# Minibinder mutations against holo-[acyl-carrier-protein] synthase

An isoleucine on a β-strand of holo-[acyl-carrier-protein] synthase from the Patescibacteria group does double duty at this site. Its backbone hydrogen-bonds to the starting minibinder, while its side chain meets both a strand and a helix of that 88-residue design.

Target sequence: MNKLKGVGIDIVDVSRFEKFNSKISDPFLKKVFFEKELGYCFSFKNPAPHLAGTFSAKEAVSKALGVKLFPFSEIEIRHGKDGEPVAFHKGKKISVNISITHTDTVAAAIAVA

Starting binder: DDDDDDDDDDELEEIIEKVIEAIREAIEKNPDGFKLVFHENGAEFVITFRPFADPKKRKKTLKVALKEIKAALKTLIKQVKKDKKKDN

Folding the sequences together gives this model.
């Protein structure tokens, strides 16, 4: 039986992250993101949309799992070979499907379990 | 296994439209942010929206976000059904 179990959706304003575009070492970023997540986001010319998208993805995954994992300290977003987002907890892949989208003004993420 | 995805797609479209409508209404009623929780087809949907710094940009940004969310929901829900079908 192929039933949905949970769906998490988060929508965030990219402008909230624009102040961090040159501040990879900012204490807030280190509190919210894992090292690999920051490395990924700051590999782009404009990190803010990617920071917003990753932030939203962590929130969305947590919600899809019924808030069993805290988004910032327990969910790590990594990217597969084709750039697809994948969620990890303590080095183990979480069984959840993720979509991240962003523009210069909005980021949204959906997680489906 | 047979290909009976067409009937599932109609039910999926109804669920997605309900979700998009609920998000649209919640953003309009709660421009400073919201958490929406509801159940549909045995699944729990939890949606959050964080406030925009500039309310004047809300309408344009909302329109873009809802289109992207709708498209992504269609893709992801179909993918989840495929993944669970392979496991069973």
């Amino acid at each position: 039986m192929n039933k949905l179990k949970g769906v998490g959706i988060d929508i965030v304003d990219v402008s909230r992250f624009e102040k961090f575009n040159s501040k990879i070492s900012d204490p807030f970023l280190k509190k919210v993101f894992f090292e690999k997540e920051l490395g990924y986001c700051f590999s782009f010319k404009n990190p803010a949309p990617h920071l917003a998208g990753t932030f939203s993805a962590k929130e969305a995954v947590s919600k899809a799992l019924g808030v069993k994992l805290f988004p910032f300290s327990e969910i790590e977003i990594r990217h597969g070979k084709d750039g697809e987002p994948v969620a990890f907890h303590k080095g183990k892949k979480i069984s959840v499907n993720i979509s991240i989208t962003h523009t210069d003004t909005v980021a949204a993420a959906i997680a489906v379990a | 296994d047979d290909d009976d995805d067409d009937d599932d797609d109609d039910e999926l479209e109804e669920i997605i439209e309900k979700v998009i409508e609920a998000i649209r209404e919640a953003i309009e009623k709660n421009p400073d942010g919201f958490k929406l929780v509801f159940h549909e087809n045995g699944a729990e949907f939890v949606i959050t929206f964080r406030p925009f710094a500039d309310p004047k940009k809300r309408k344009k940004t909302l329109k873009v976000a809802l289109k992207e969310i709708k498209a992504a929901l269609k893709t992801l829900i179909k993918q989840v059904k495929k993944d669970k079908k392979k496991d069973n």

That residue is the target's Ile11. The binder's second strand pairs with the target from Lys5 to Ile11, the following loop passes target Asp13, and the second helix lies across the target's sheet. All structures and outcomes here come from computation, not from measurement. Each mutant is built on and compared with the reference, meaning the best design so far.

## F49I

F49I is predicted to be beneficial and is carried forward. Position 49, on the binder's second strand, rests against target Ile11 as either phenylalanine or isoleucine. The contact is unchanged, so the gain may reflect how well a compact, β-branched side chain suits the strand.

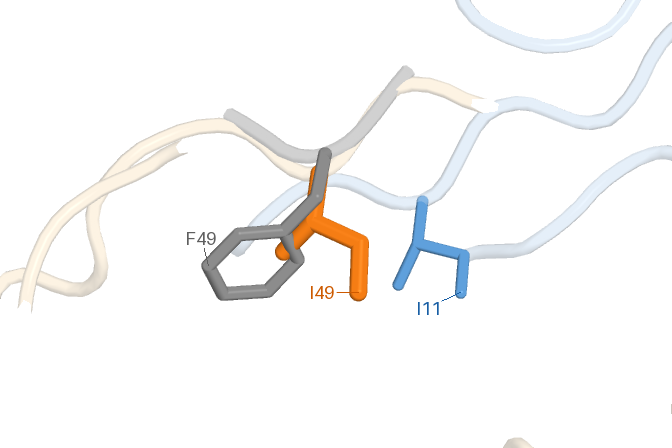
F49I beside target Ile11, with the old side chain in gray, the new one in orange and the target in blue. Each close-up shows one of several predicted models, with close polar atoms joined by dashes; the description keeps to bonds found in a majority of the models.

## F52Y

F52Y comes out far behind in the prediction and is dropped. In the binder's loop, Phe52 lies against target Asp13 and Val106, whereas tyrosine only grazes Asp13. Binder Thr48 also stops packing against target Lys63, although binder Thr61 gains a hydrogen bond to target Thr105. The added hydroxyl may be hard to accommodate here.

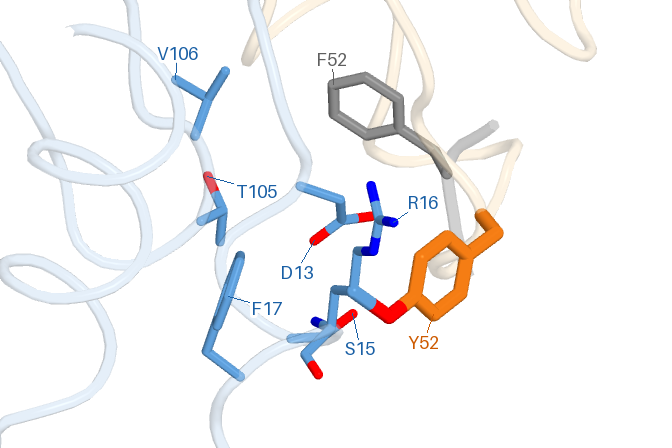
F52Y with target Asp13, Arg16, Thr105 and Val106.

## D8N and F52K

Together, D8N and F52K are predicted to be strongly deleterious, and neither is kept. In the reference, Asp8 of the binder's first helix contacts target Met1 and hydrogen-bonds to its backbone. The mutant cannot be placed reliably, so its contacts are unknown. Losing the Phe52 ring is a plausible cause, but the two mutations are not separated.

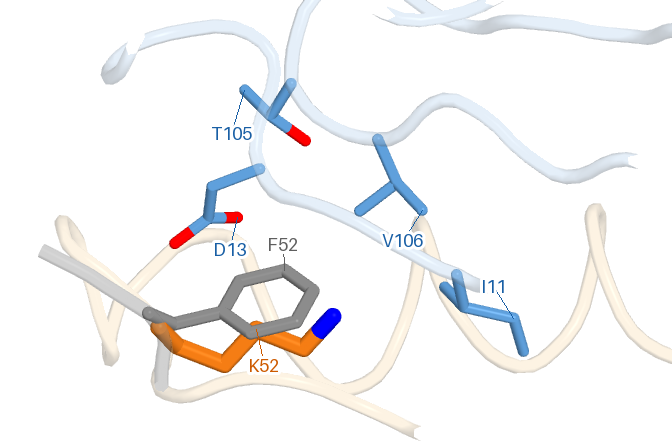
F52K with target Ile11, Asp13, Thr105 and Val106.

## E44R

E44R is predicted to stabilize the complex and joins the reference. This binder strand position keeps its backbone pairing with target Val7 and regains one with target Lys5. Glutamate makes both in the starting design, so the extra bond does not require arginine, and the contacts leave the gain largely unexplained.

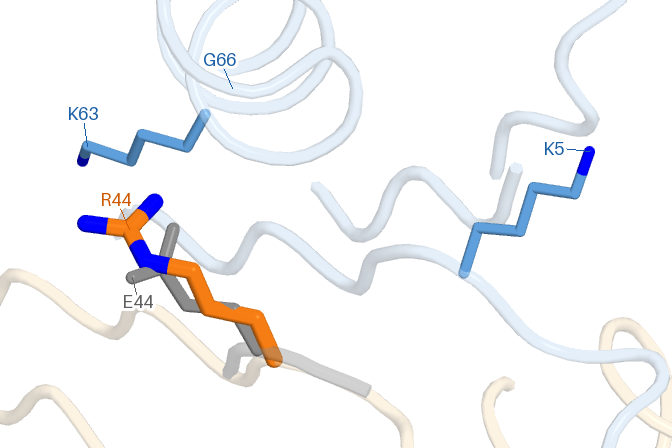
E44R near target Lys5, Lys63 and Gly66.

## V19F, A43I, L73Q and K81W

The combination of V19F, A43I, L73Q and K81W falls behind in the prediction and is discarded. The binder's Phe19 and Trp81 make new contacts with target Ile9 and Leu4, respectively, and position 43 stays on Leu4. Binder position 73 shifts from target Ile9 to Ile110. A polar glutamine among these hydrophobic residues could be costly, though several other contacts also rearrange.

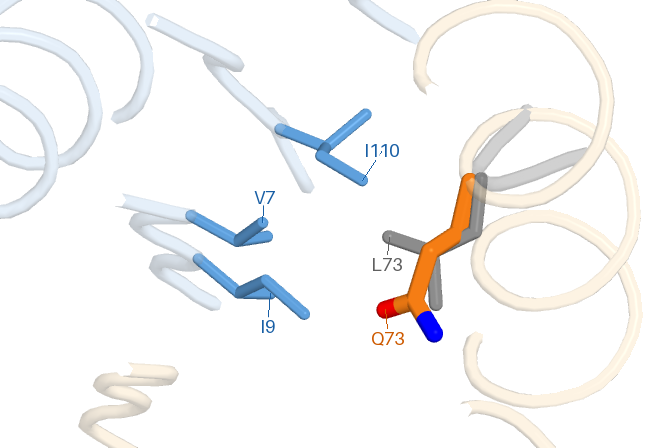
L73Q with target Val7, Ile9 and Ile110.

## V80I and K81Q

V80I with K81Q is predicted to be neutral, so the reference stands. On the binder's second helix, Ile80 keeps valine's contact with target Val112 and also reaches Asn97. Gln81 brushes target Met1 and Asn2, where lysine has no stable partner. These small additions bring no evident advantage.

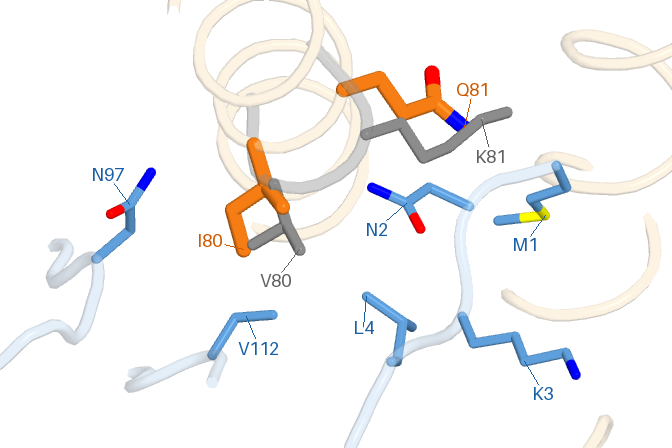
V80I and K81Q near target Met1, Asn2, Asn97 and Val112.

## I77M

I77M comes out level in the prediction and is not adopted. The binder's Ile77 touches target Leu4 and Val112, while methionine retains only Leu4. This helix position appears to tolerate a different hydrophobic shape.

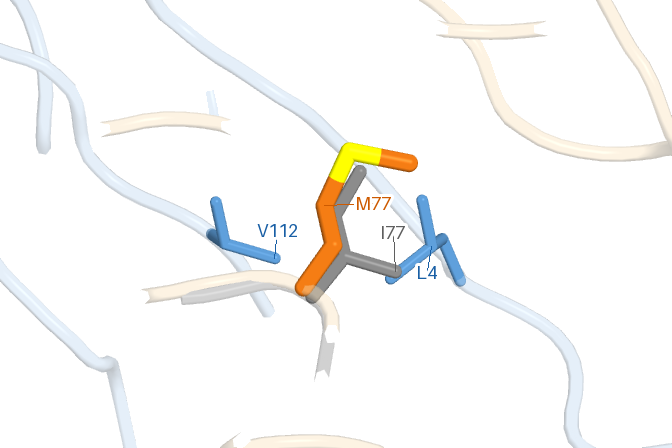
I77M with target Leu4 and Val112.

## I49V

The predicted effect of I49V is neutral, and the binder keeps Ile49. Valine sits against target Ile11 just as isoleucine does. Both are β-branched, which fits the idea that shape matters more here than one extra carbon.

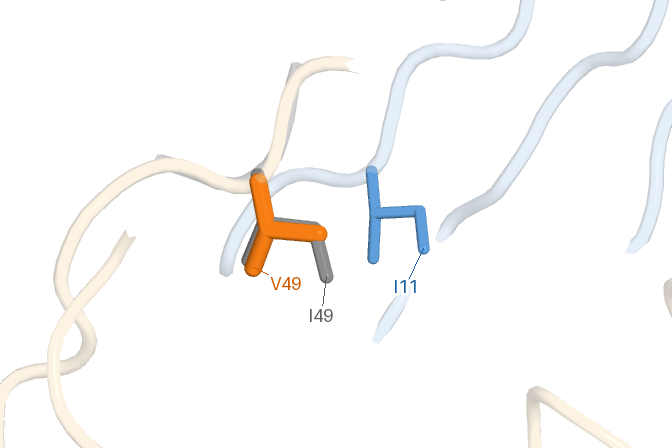
I49V beside target Ile11.

## I15M, F52Y, L76M and K81E

A mutant carrying I15M, F52Y, L76M and K81E is predicted to destabilize the complex and is set aside. Binder position 15 loses target Met1, and position 81 still has no lasting contact. Met76 covers the same target patch as leucine, and Tyr52 this time holds both target Asp13 and Val106. Tyrosine remains a suspect given its result alone, but the contacts do not single out a cause.

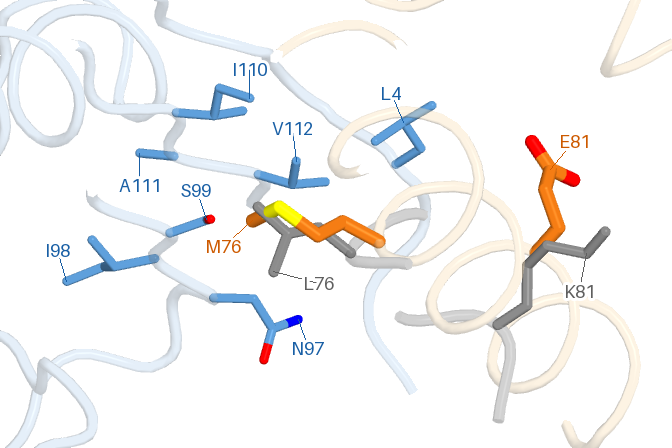
L76M and K81E with target Leu4, Asn97, Ser99, Ile110 and Val112.

## D7H and A65E

D7H plus A65E is predicted to be deleterious, leaving the reference unchanged. Binder position 7 has no persistent target contact in either form. Position 65, on the second helix, meets target Val106 before and after, while binder Thr61 loses target Thr105. Placing a carboxylate against valine may be unfavorable, although A65E is not tested alone.

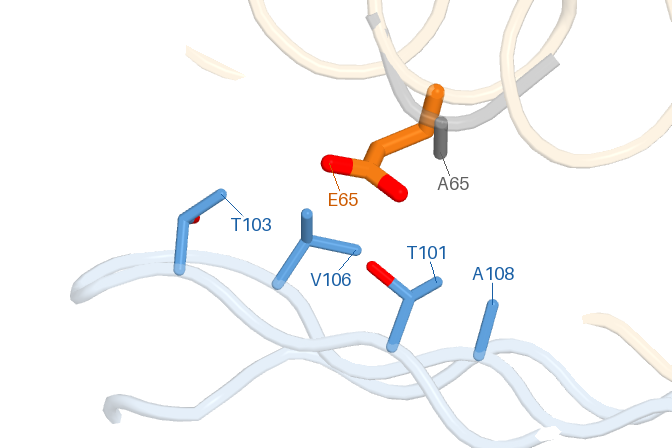
A65E with target Thr101, Thr103, Val106 and Ala108.

## A72G and K81L

A72G and K81L come out ahead in the prediction, and both are carried forward. Binder position 72 only skims target Ser99 and Ile110, whether alanine or glycine. Unlike lysine, Leu81 settles against target Met1 and Leu4, and binder Ile77 now reaches Met1 too. A larger hydrophobic cluster at the target's N-terminus is a reasonable explanation, but the credit belongs to the pair.

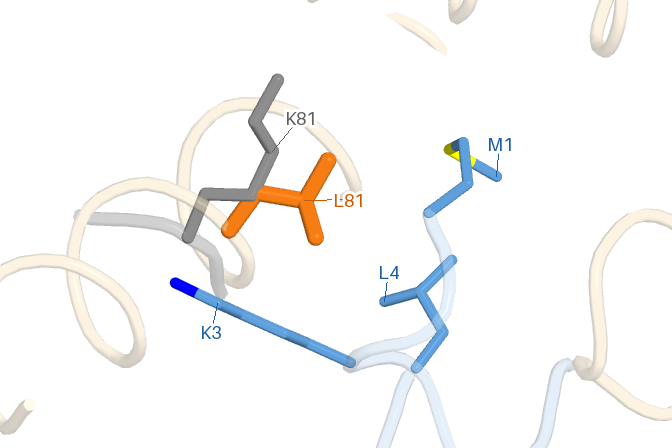
K81L with target Met1, Lys3 and Leu4.

## G42E and F52Y

G42E with F52Y is predicted to destabilize the complex severely and is rejected. Binder loop position 42 has only glancing contact with target Leu4 either way. Tyr52 keeps target Asp13 but loses Val106. Both tyrosine mutants with large penalties lack that contact, suggesting that the ring's seat on Val106 matters.

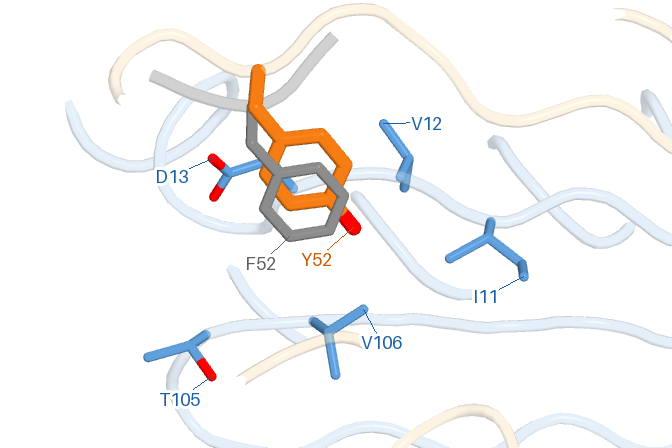
F52Y with target Ile11, Val12, Asp13 and Val106.

## A43V and R50H

A43V and R50H are jointly predicted to be beneficial and enter the reference. On the binder's strand, Val43 adds target Met1 to alanine's contact with Leu4.

In the binder's loop, Arg50 forms a salt bridge with target Glu59 but lies close to the like charge of target Arg16. Histidine gives up both, gaining a hydrogen bond to target Asp10 and contact with Val12 while keeping Phe55 and the backbone pairing with Ile11. Binder Thr48 loses its own bond to Asp10 and its packing against target Lys63. Less repulsion and a closer fit may outweigh these losses, though Val43 could also contribute.

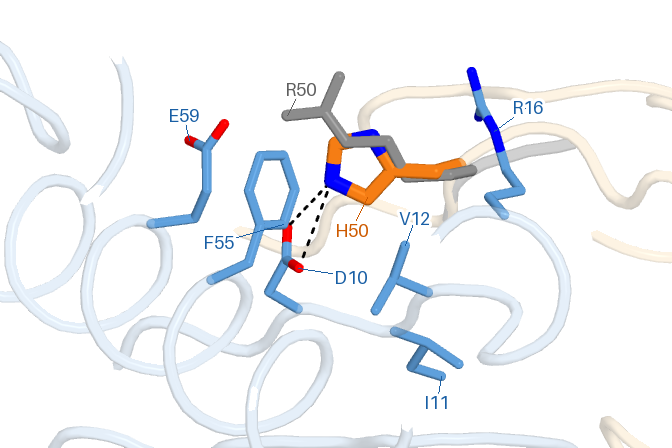
R50H among target Asp10, Val12, Arg16, Phe55 and Glu59.

## T61N

T61N is predicted to be neutral and is not taken up. On the binder's second helix, asparagine replaces threonine's packing against target Thr105 with a hydrogen bond and stays against Val106. A new hydrogen bond often yields little because it replaces bonds to water.

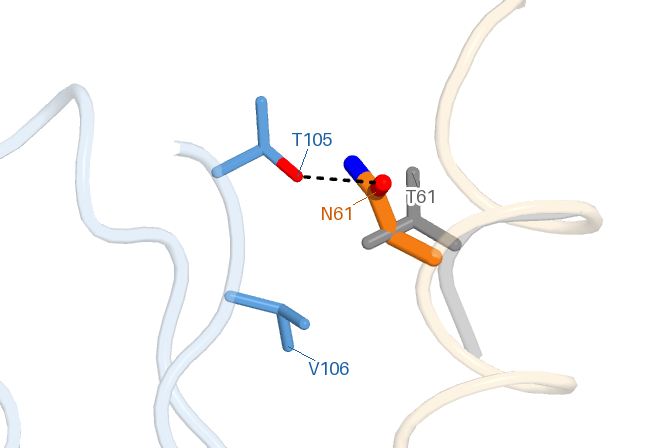
T61N beside target Thr105 and Val106.

## H50P and I69T

H50P with I69T lands far behind in the prediction, and the reference holds. Proline has no backbone NH to donate, and binder position 50 loses its hydrogen bonds to target Ile11 and Asp10, along with the Phe55 contact. On the binder's helix, the smaller, polar Thr69 keeps target Ile9 and Ile110 but no longer reaches Ile11 or Ala108. Either mutation could account for the penalty.

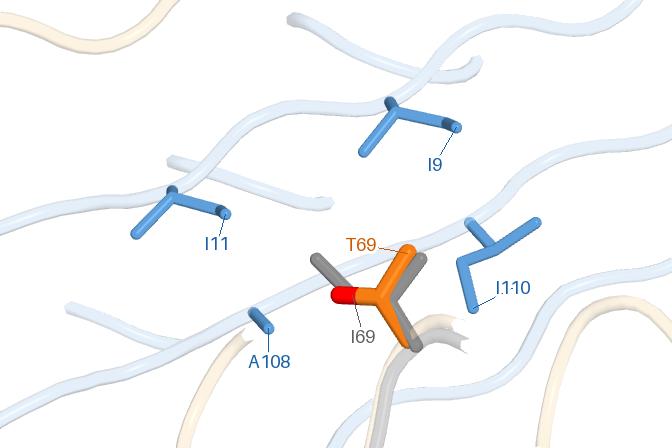
I69T with target Ile9, Ile11, Ala108 and Ile110.

## L76P

L76P is predicted to be highly deleterious and is discarded. The binder's Leu76 spans target Asn97, Ile98, Ser99, Ile110 and Val112, of which proline retains only Val112. Proline probably distorts the helix as well. Binder contacts with target Met1 also fall away, and new polar interactions elsewhere do not compensate.

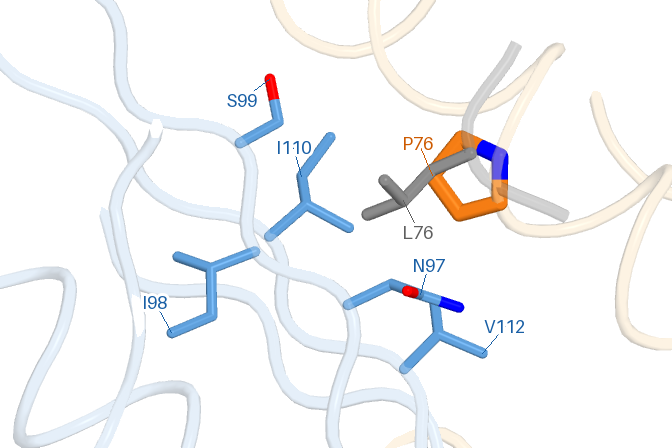
L76P with target Asn97, Ile98, Ser99, Ile110 and Val112.

## E40V, T61N, I77M and N88Q

Combined, E40V, T61N, I77M and N88Q are predicted to stabilize the complex, and all are kept. Binder positions 40 and 88 make no sustained target contact before or after. Asn61 again hydrogen-bonds to target Thr105, while Met77 keeps target Val112 but leaves Met1 and Leu4. T61N and I77M are each neutral alone on earlier references, and the contacts do not explain the joint gain.

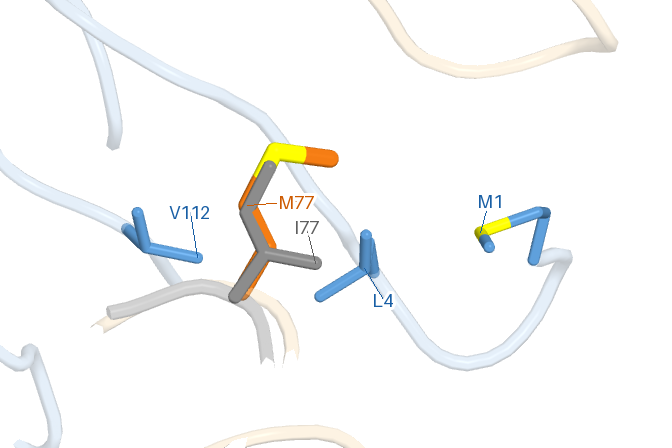
I77M with target Met1, Leu4 and Val112.

## The resulting design

The best design overall carries E40V, A43V, E44R, F49I, R50H, T61N, A72G, I77M, K81L and N88Q, and it comes out far ahead of the start in the prediction, with a confidently modelled interface.

Final binder: DDDDDDDDDDELEEIIEKVIEAIREAIEKNPDGFKLVFHVNGVRFVITIHPFADPKKRKKNLKVALKEIKAGLKTLMKQVLKDKKKDQ

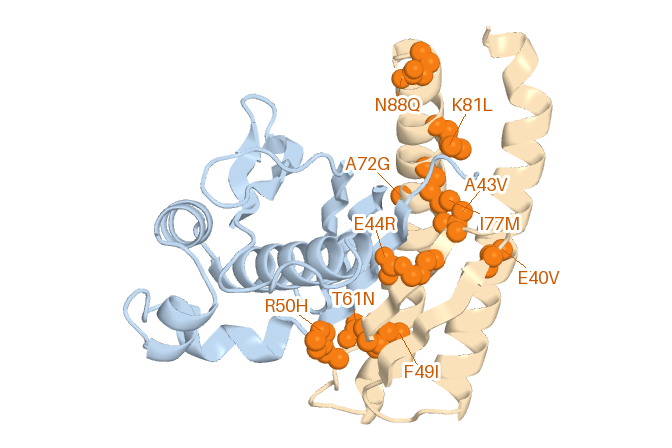
The whole complex, with the target in pale blue, the binder in pale orange and side chains that differ from the start as orange spheres.

## What this target wants from a binder

The predictions favor a binder whose residues 44, 46, 48 and 50 pair through their backbones with target Val7, Ile9 and Ile11. Hydrophobic side chains at binder positions 45, 47 and 49 cover those same residues, with isoleucine or valine preferred at 49. In the binder's loop, phenylalanine at 52 is favored against target Val106, and histidine at 50, introduced with Val43, suits the surface around target Asp10 and Phe55.

On the binder's second helix, the favored designs keep bulky aliphatic side chains at 69, 73 and 76 over the target's sheet. Leu81, introduced with Gly72, extends that face to target Met1 and Leu4. Binder positions 61, 77 and 80 accept conservative changes.

The clearest things to avoid in the binder are tyrosine at 52 and proline at 76. Lysine at 52, proline at 50 and polar or charged residues at 65, 69 and 73 also appear in disfavored mutants, though only alongside other mutations.